# A Nanobody Against a Bacterial Carrier Domain-Containing Protein

The target is a carrier domain-containing protein from Bacteria.

Target, numbered sequentially: MTRSEQLKALRADVDALVHADEATVLAALPQWDSLAILLVVSHFEHVHEIEITGAQVRACRTVGDILNLIHSLS

Starting nanobody, numbered the same way: QVQLVESGGGLVQPGGSLRLSCAASRSLEGALRYGWYRQAPGKERESVASHVLLFPPYYADSVKGRFTISRDNAKNTVYLQMNSLKPEDTAVYYCTTRYVDEFDRSWGQGTQVTVSS

The structures were computed, and the binding outcomes were judged from those models, not measured.

## 1. Leu54 to Phe

The substitution of Leu54 in CDR2 by Phe increased predicted affinity by a large margin and became the baseline. The starting nanobody had no reliably predicted placement on the target. With Phe54, the model settled, and the new ring lay against target Leu35, Leu38 and Leu39. A large, wholly nonpolar side chain probably suits this greasy patch better than a smaller one.

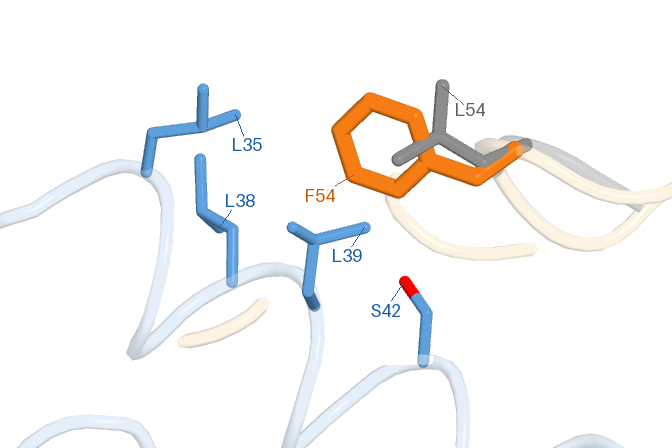
Leu54 to Phe, with the old side chain in gray, the new one in orange and target residues Leu35, Leu38, Leu39 and Ser42 in blue. Dashes in these pictures mark polar contacts in a single prediction; only those that persist from model to model count as bonds in the text.

## 2. Phe54 to His

Replacing Phe54 in CDR2 with His came out far behind in the prediction, so Phe54 stayed. The phenyl ring had rested on target Leu35, Leu38 and Leu39; with His, no dependable placement remained. Histidine is also aromatic, but it is smaller and polar, which plausibly makes it a poor partner for three leucines.

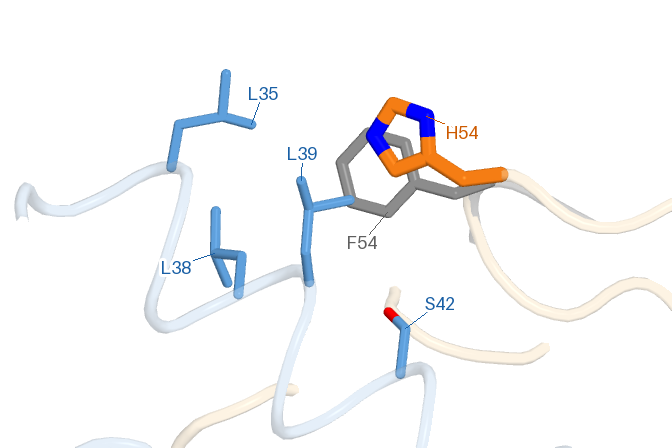
Phe54 to His, near target residues Leu35, Leu38, Leu39 and Ser42.

## 3. Arg33 to Ser, Tyr58 to Lys, Asp101 to Glu, Arg105 to Lys

This round combined Arg33 to Ser in CDR1, Tyr58 to Lys in CDR2, and Asp101 to Glu and Arg105 to Lys in CDR3. Predicted affinity was higher, and all four were carried forward. Ser33 kept only a hydrogen bond to target Glu45, where Arg33 had formed a salt bridge. Lys58, replacing a residue without steady contacts, packed on target His46 and hydrogen-bonded to its backbone. Glu101 gained a salt bridge with target Arg58, packing on Gly54 and a hydrogen bond to the backbone of Ala55; Asp101 had only grazed Thr53. Lys105 preserved the salt bridge with target Glu51. Glutamate's extra length may have helped at 101, but the four effects were not separated.

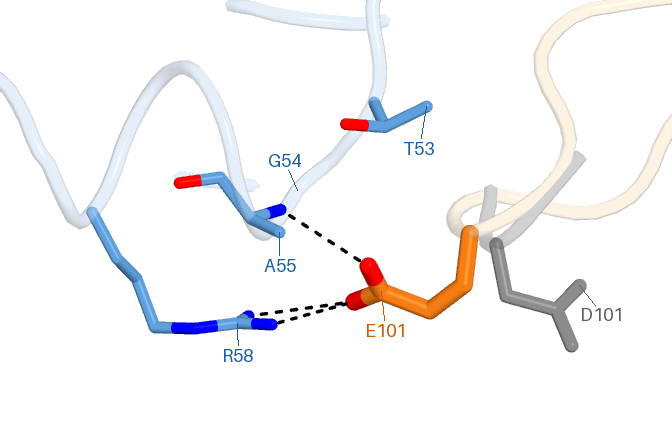
Asp101 to Glu, near target residues Thr53, Gly54, Ala55 and Arg58.

## 4. Phe55 to Tyr, Phe103 to Pro

With Phe55 in CDR2 changed to Tyr and Phe103 in CDR3 changed to Pro, the design came out ahead in the prediction, and both substitutions joined the baseline. Tyr55 kept Phe55's packing on target Asp13, Ser42, His43 and His46 and added a hydrogen bond to Asp13. Pro103 still packed on target Thr53 but gave up Gln56. The tyrosine hydroxyl offers a likely reason for the gain, though the pair was not tested apart.

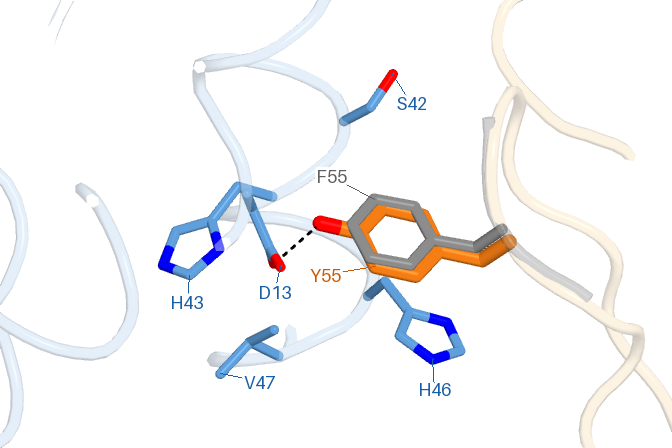
Phe55 to Tyr, near target residues Asp13, Ser42, His43, His46 and Val47.

## 5. Ser33 to Tyr, Leu53 to Pro, Tyr55 to Glu, Arg98 to Gln

Here Ser33 in CDR1 became Tyr, Leu53 and Tyr55 in CDR2 became Pro and Glu, and Arg98 in CDR3 became Gln. Predicted affinity fell steeply, and the baseline stood. At stake were Ser33's hydrogen bond to target Glu45, Leu53's packing on Leu38 and backbone hydrogen bond to Ser42, Tyr55's contacts around Asp13, and Arg98's salt bridge with Glu45. The variant had no trustworthy placement. Glu55 would bring a negative charge towards target Asp13, one plausible source of trouble among four.

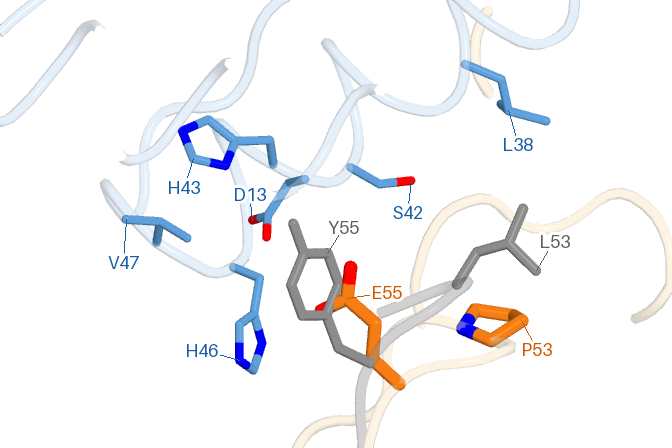
Tyr55 to Glu and Leu53 to Pro, laid onto the earlier design's pose, near target residues Asp13, Leu38, Ser42, His43, His46 and Val47.

## 6. Val52 to Tyr, Leu53 to Met, Lys58 to Tyr, Glu101 to Ser

Three CDR2 substitutions, Val52 to Tyr, Leu53 to Met and Lys58 to Tyr, were joined by Glu101 to Ser in CDR3. Together they were expected to hurt badly, and none was kept. In the baseline, Val52 packed on target Ser42, Glu45 and His46, Lys58 formed a salt bridge with Glu49, and Glu101 formed one with Arg58. The variant's placement was unreliable. Neither Tyr58 nor Ser101 carries a charge to sustain those salt bridges, which may have contributed.

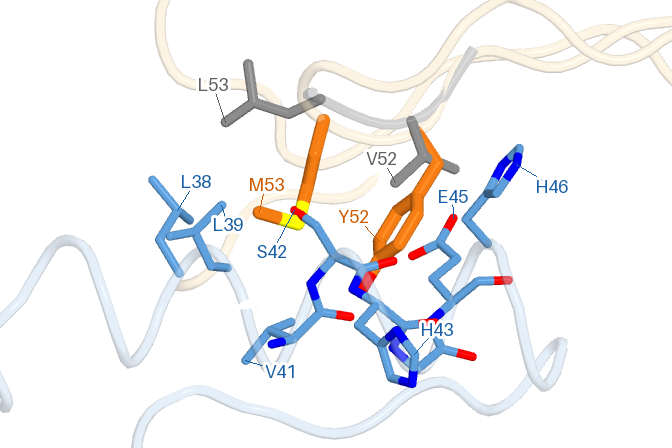
Val52 to Tyr and Leu53 to Met, laid onto the earlier design's pose, near target residues Leu38, Leu39, Val41, Ser42, His43, Phe44, Glu45 and His46.

## 7. Leu53 to Val, Phe54 to Leu, Tyr55 to Leu, Lys105 to Asn

In CDR2, Leu53 became Val while Phe54 and Tyr55 both became Leu; in CDR3, Lys105 became Asn. Predicted affinity was far lower, and the baseline was unchanged. Phe54 had covered target Leu35, Leu38 and Leu39, Tyr55 had hydrogen-bonded to Asp13, and Lys105 had paired with Glu51. No clear placement survived. Losing two aromatic rings at once is a reasonable suspect, but the round cannot isolate it.

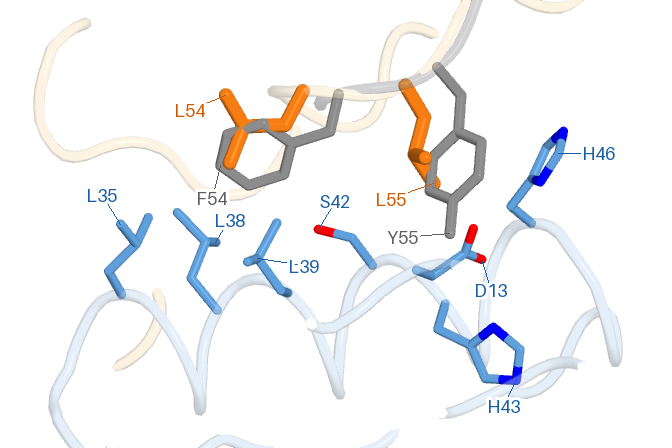
Tyr55 to Leu and Phe54 to Leu, near target residues Asp13, Leu35, Leu38, Leu39, Ser42, His43 and His46.

## 8. Arg98 to Glu, Glu101 to Asp, Glu102 to Ser, Lys105 to Arg

All four substitutions lay in CDR3: Arg98 to Glu, Glu101 to Asp, Glu102 to Ser and Lys105 to Arg. The set came out far behind in the prediction and was dropped. Arg98 had formed a salt bridge with target Glu45, packed on Glu51 and hydrogen-bonded to the backbone of Ile52. Glu102 had merely brushed Thr53. The model lost its settled placement, perhaps because Glu98 would set a negative charge beside target Glu45 and Glu51.

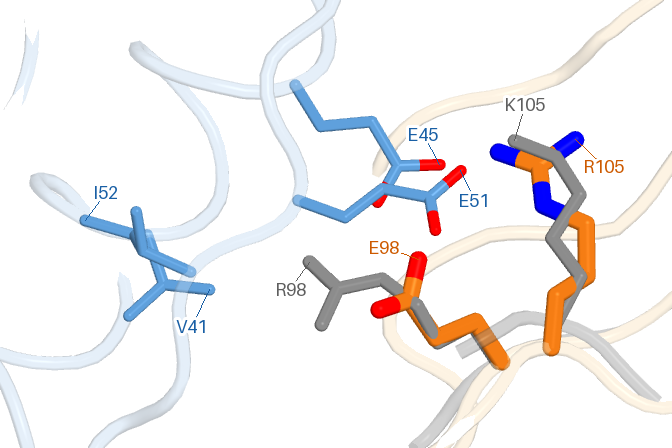
Arg98 to Glu and Lys105 to Arg, laid onto the earlier design's pose, near target residues Val41, Glu45, Glu51 and Ile52.

## 9. Phe54 to Tyr, Tyr55 to Asn, Arg98 to Tyr, Asp104 to Leu

Phe54 and Tyr55 in CDR2 became Tyr and Asn, while Arg98 and Asp104 in CDR3 became Tyr and Leu. This combination decreased predicted affinity greatly, leaving the baseline in place. Asp104 had sat near target Glu51, a pairing of like charges, yet removing it did not rescue the design, whose placement became uncertain. Uncharged Tyr98 could not keep Arg98's salt bridge with target Glu45, a likely cost alongside the CDR2 changes.

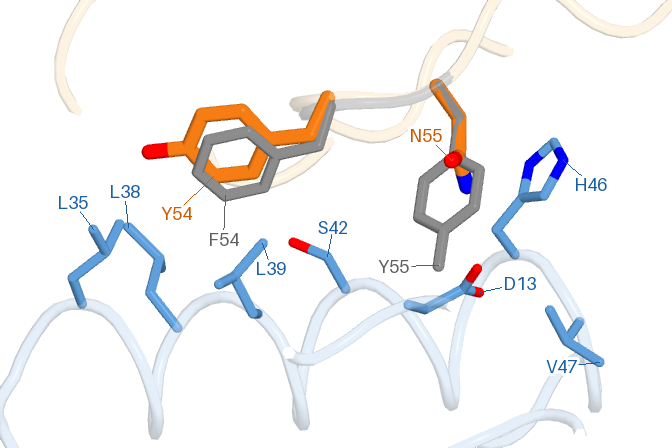
Tyr55 to Asn and Phe54 to Tyr, laid onto the earlier design's pose, near target residues Asp13, Leu35, Leu38, Leu39, Ser42, His46 and Val47.

## 10. Tyr55 to Gly

A lone substitution, Tyr55 to Gly in CDR2, made predicted affinity much lower, and Tyr55 was retained. Its hydrogen bond to target Asp13 and its packing on Asp13, Ser42, His43 and His46 gave way to a faint touch on His46. Neighboring Pro56 gained packing on His46, but Phe54 lost Leu35. Glycine has no side chain to fill the space, the probable reason for the drop.

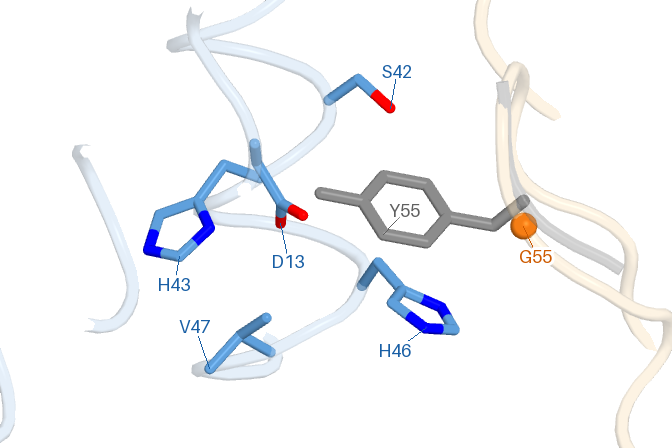
Tyr55 to Gly, near target residues Asp13, Ser42, His43, His46 and Val47.

## 11. Leu32 to Tyr, Pro56 to Thr, Glu102 to Tyr, Lys105 to Asp

This round changed Leu32 in CDR1 to Tyr, Pro56 in CDR2 to Thr, and Glu102 and Lys105 in CDR3 to Tyr and Asp. It was expected to hurt severely, so the baseline held. Tyr32 actually gained contacts, including a hydrogen bond to target Glu45. Asp105, however, lost Lys105's salt bridge with Glu51, and Leu53 lost both its packing on Leu38 and its backbone hydrogen bond to Ser42. Asp105 shares Glu51's negative charge, a plausible but unisolated cause.

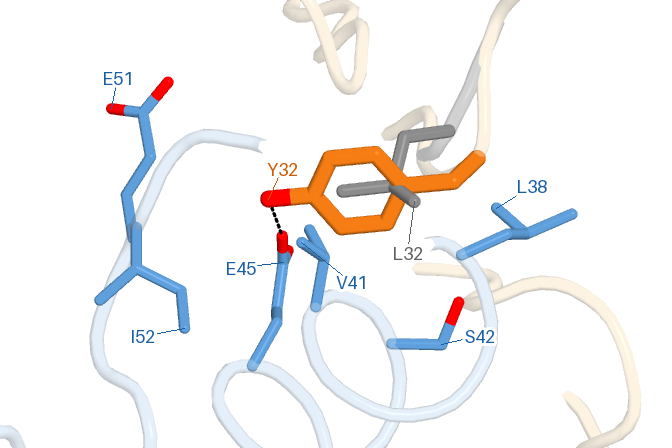
Leu32 to Tyr, near target residues Leu38, Val41, Ser42, Glu45, Glu51 and Ile52.

## 12. Tyr55 to Ser, Arg98 to Asn

Tyr55 in CDR2 became Ser and Arg98 in CDR3 became Asn. The pair fell far behind in the prediction and was set aside. The baseline residues had held target Asp13 and Glu45 respectively, by a hydrogen bond and a salt bridge; the variant had no confident placement. Both replacements are smaller, and Asn lacks arginine's charge, so lost reach and pairing may explain the result jointly.

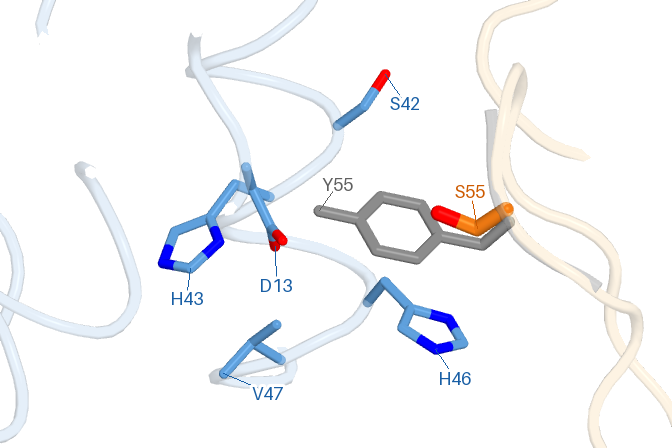
Tyr55 to Ser, laid onto the earlier design's pose, near target residues Asp13, Ser42, His43, His46 and Val47.

## 13. Glu101 to Ser, Lys105 to Arg

Two CDR3 substitutions, Glu101 to Ser and Lys105 to Arg, left predicted affinity plainly lower, and neither was adopted. Arg105 kept the salt bridge with target Glu51 and added one with Glu45. Ser101 made no steady contact, losing Gly54, the Ala55 backbone and the Arg58 salt bridge. Short, uncharged serine cannot replace that pairing, so the contacts point towards 101, without proving it.

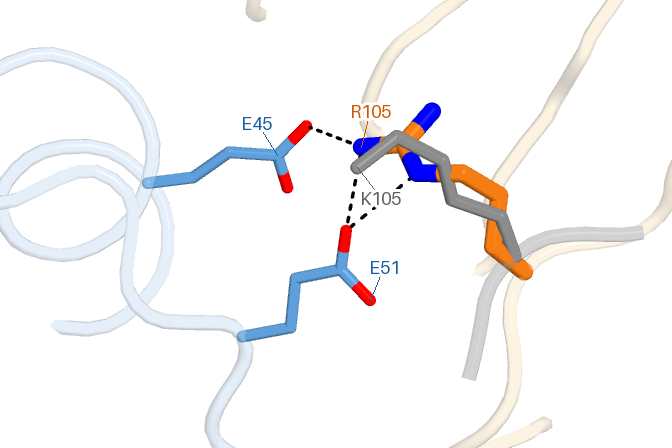
Lys105 to Arg, near target residues Glu45 and Glu51.

## 14. Arg98 to Ser, Glu101 to Trp

With Arg98 changed to Ser and Glu101 to Trp, both in CDR3, predicted affinity dropped sharply; the baseline remained. Trp101 packed on target Ile37, Gly54 and Arg58, but the salt bridge with Arg58 was gone. Ser98 only skimmed Glu45. Contacts from Leu53, Lys58 and Pro103 also thinned. The loss of two charged side chains probably outweighed the tryptophan's added surface.

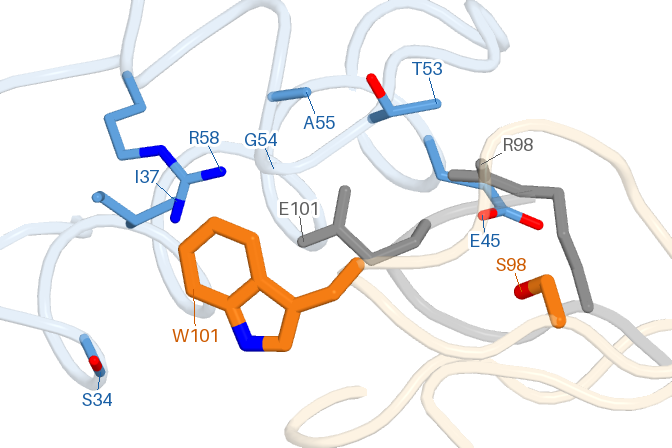
Glu101 to Trp and Arg98 to Ser, near target residues Ser34, Ile37, Glu45, Thr53, Gly54, Ala55 and Arg58.

## 15. Arg98 to His

Substituting His for Arg98 in CDR3, with nothing else altered, came out behind in the prediction, and Arg98 stayed. His98 hydrogen-bonded to target Glu45 and packed on Glu45 and Glu51, but the salt bridge and the hydrogen bond to the Ile52 backbone disappeared. Glu101 also lost its target contacts. Histidine is shorter and usually less positively charged, which likely weakens its hold on this acidic area.

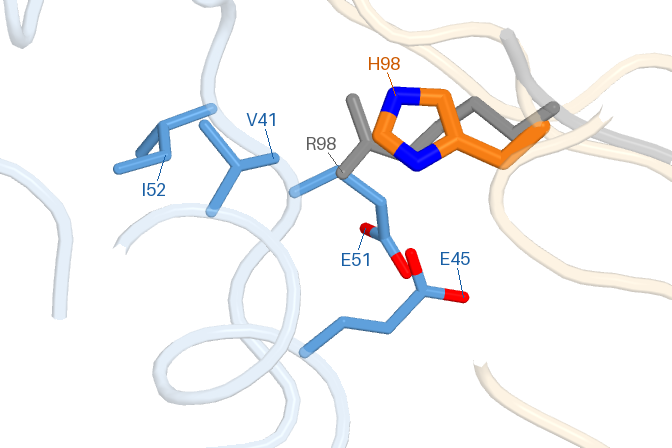
Arg98 to His, near target residues Val41, Glu45, Glu51 and Ile52.

## 16. Val100 to Pro

Changing Val100 in CDR3 to Pro left predicted affinity essentially level, and the baseline kept Val100. Pro100 retained packing on target Leu38 and the backbone-to-backbone hydrogen bond with Gly54, losing only Val41. Lys58 and Glu101 lost some contacts too. Why those losses carried no clear penalty is not evident from the contacts.

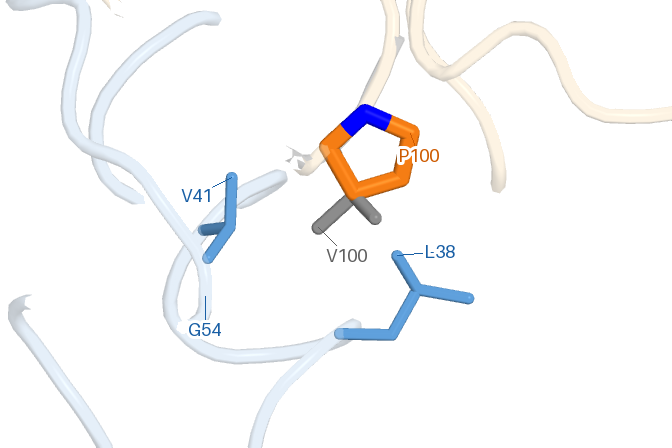
Val100 to Pro, near target residues Leu38, Val41 and Gly54.

## 17. Phe54 to Leu, Tyr55 to Leu, Lys58 to Arg, Asp104 to Glu

Phe54 and Tyr55 became Leu and Lys58 became Arg in CDR2, with Asp104 to Glu in CDR3. Predicted affinity was much lower, and the baseline did not move. Leu54 reached only target Leu39, and Leu55 kept Ser42 and His46 but not Asp13 or His43. Arg58 preserved its contacts with His46 but lost the salt bridge with Glu49. The smaller, nonaromatic leucines probably covered less of the target, though the changes came together.

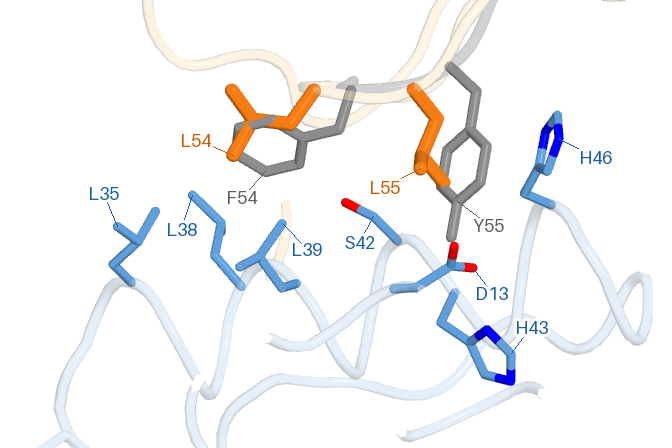
Tyr55 to Leu and Phe54 to Leu, near target residues Asp13, Leu35, Leu38, Leu39, Ser42, His43 and His46.

## 18. Asp104 to Glu

Asp104 to Glu in CDR3, tested alone, made no real difference to predicted affinity, and Asp104 remained. Asp104 had lain near target Glu51 with the same charge; Glu104 touched Glu51 only lightly. The substitution preserves the negative charge, which fits the unchanged outcome.

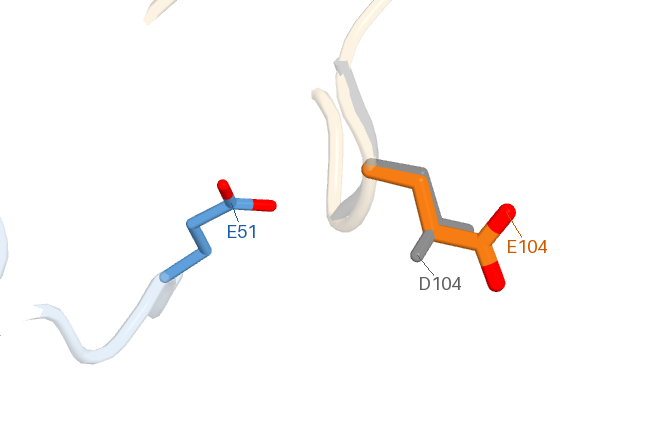
Asp104 to Glu, near target residue Glu51.

## 19. Leu32 to Arg, Tyr55 to Phe

Leu32 in CDR1 became Arg, and Tyr55 in CDR2 became Phe. The pair came out far behind in the prediction, so neither was kept. Arg32 gained a salt bridge with target Glu45 but lost Ser42. Phe55 kept all of Tyr55's packing, losing only the hydrogen bond to Asp13, which phenylalanine has no hydroxyl to make. Leu53 also lost its contacts with Leu38 and Ser42. Which substitution did the damage is unresolved.

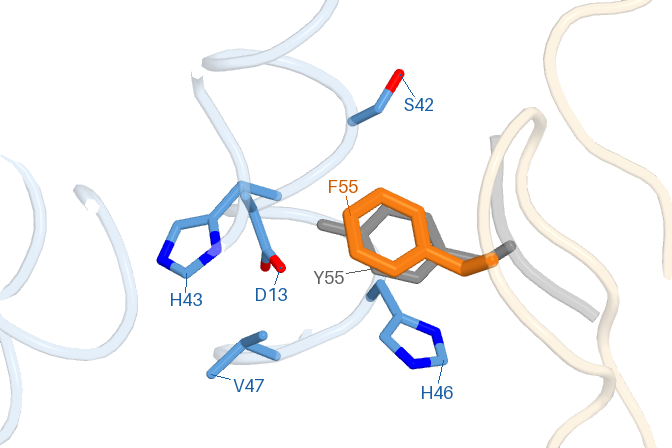
Tyr55 to Phe, near target residues Asp13, Ser42, His43, His46 and Val47.

## The Resulting Design

The best design was the one from round 4, with Phe54, Ser33, Lys58, Glu101, Lys105, Tyr55 and Pro103 in place. Its predicted affinity was far higher than that of the starting nanobody.

Final nanobody: QVQLVESGGGLVQPGGSLRLSCAASRSLEGALSYGWYRQAPGKERESVASHVLFYPPKYADSVKGRFTISRDNAKNTVYLQMNSLKPEDTAVYYCTTRYVEEPDKSWGQGTQVTVSS

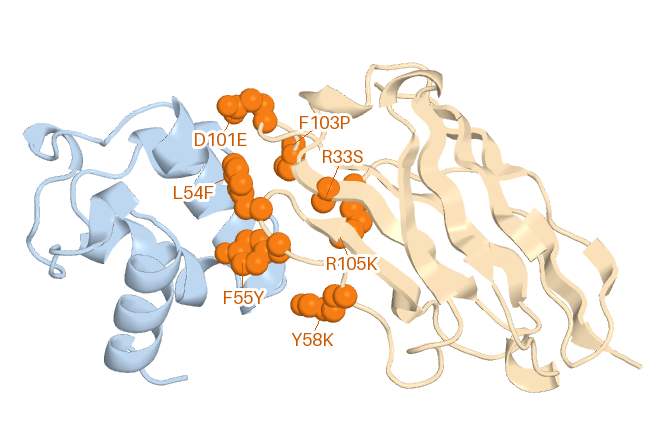
The whole final complex, with the target in pale blue, the binder in pale orange and the side chains that differ from the start as orange spheres.

## What This Target Wants From a Binder

The predictions favor a CDR2 centered on two aromatic residues. Position 54 needs a large, nonpolar ring against target Leu35, Leu38 and Leu39: Phe beat both Leu and His in single tests. Position 55 needs a substantial side chain, since Gly alone was very costly; Tyr, which combines packing with a hydrogen bond to Asp13, is the best supported choice. Leu53 and Val52 seem worth keeping, though they were changed only in combinations.

Around this core, charges should complement the target's. Arg98 suits acidic Glu45 and Glu51, and even His was worse there. A positive residue at 105 suits Glu51, and Lys58 may benefit from Glu49. Glu101 appears to suit target Arg58, though its replacements were never tested alone. Positions 100 and 104 tolerated the single changes tried, Pro and Glu.

The predictions advise against shrinking the aromatic pair, placing negative charge at 98 or 105, or trading established contacts for a new one elsewhere. The warnings about negative charge rest on combined substitutions and remain tentative.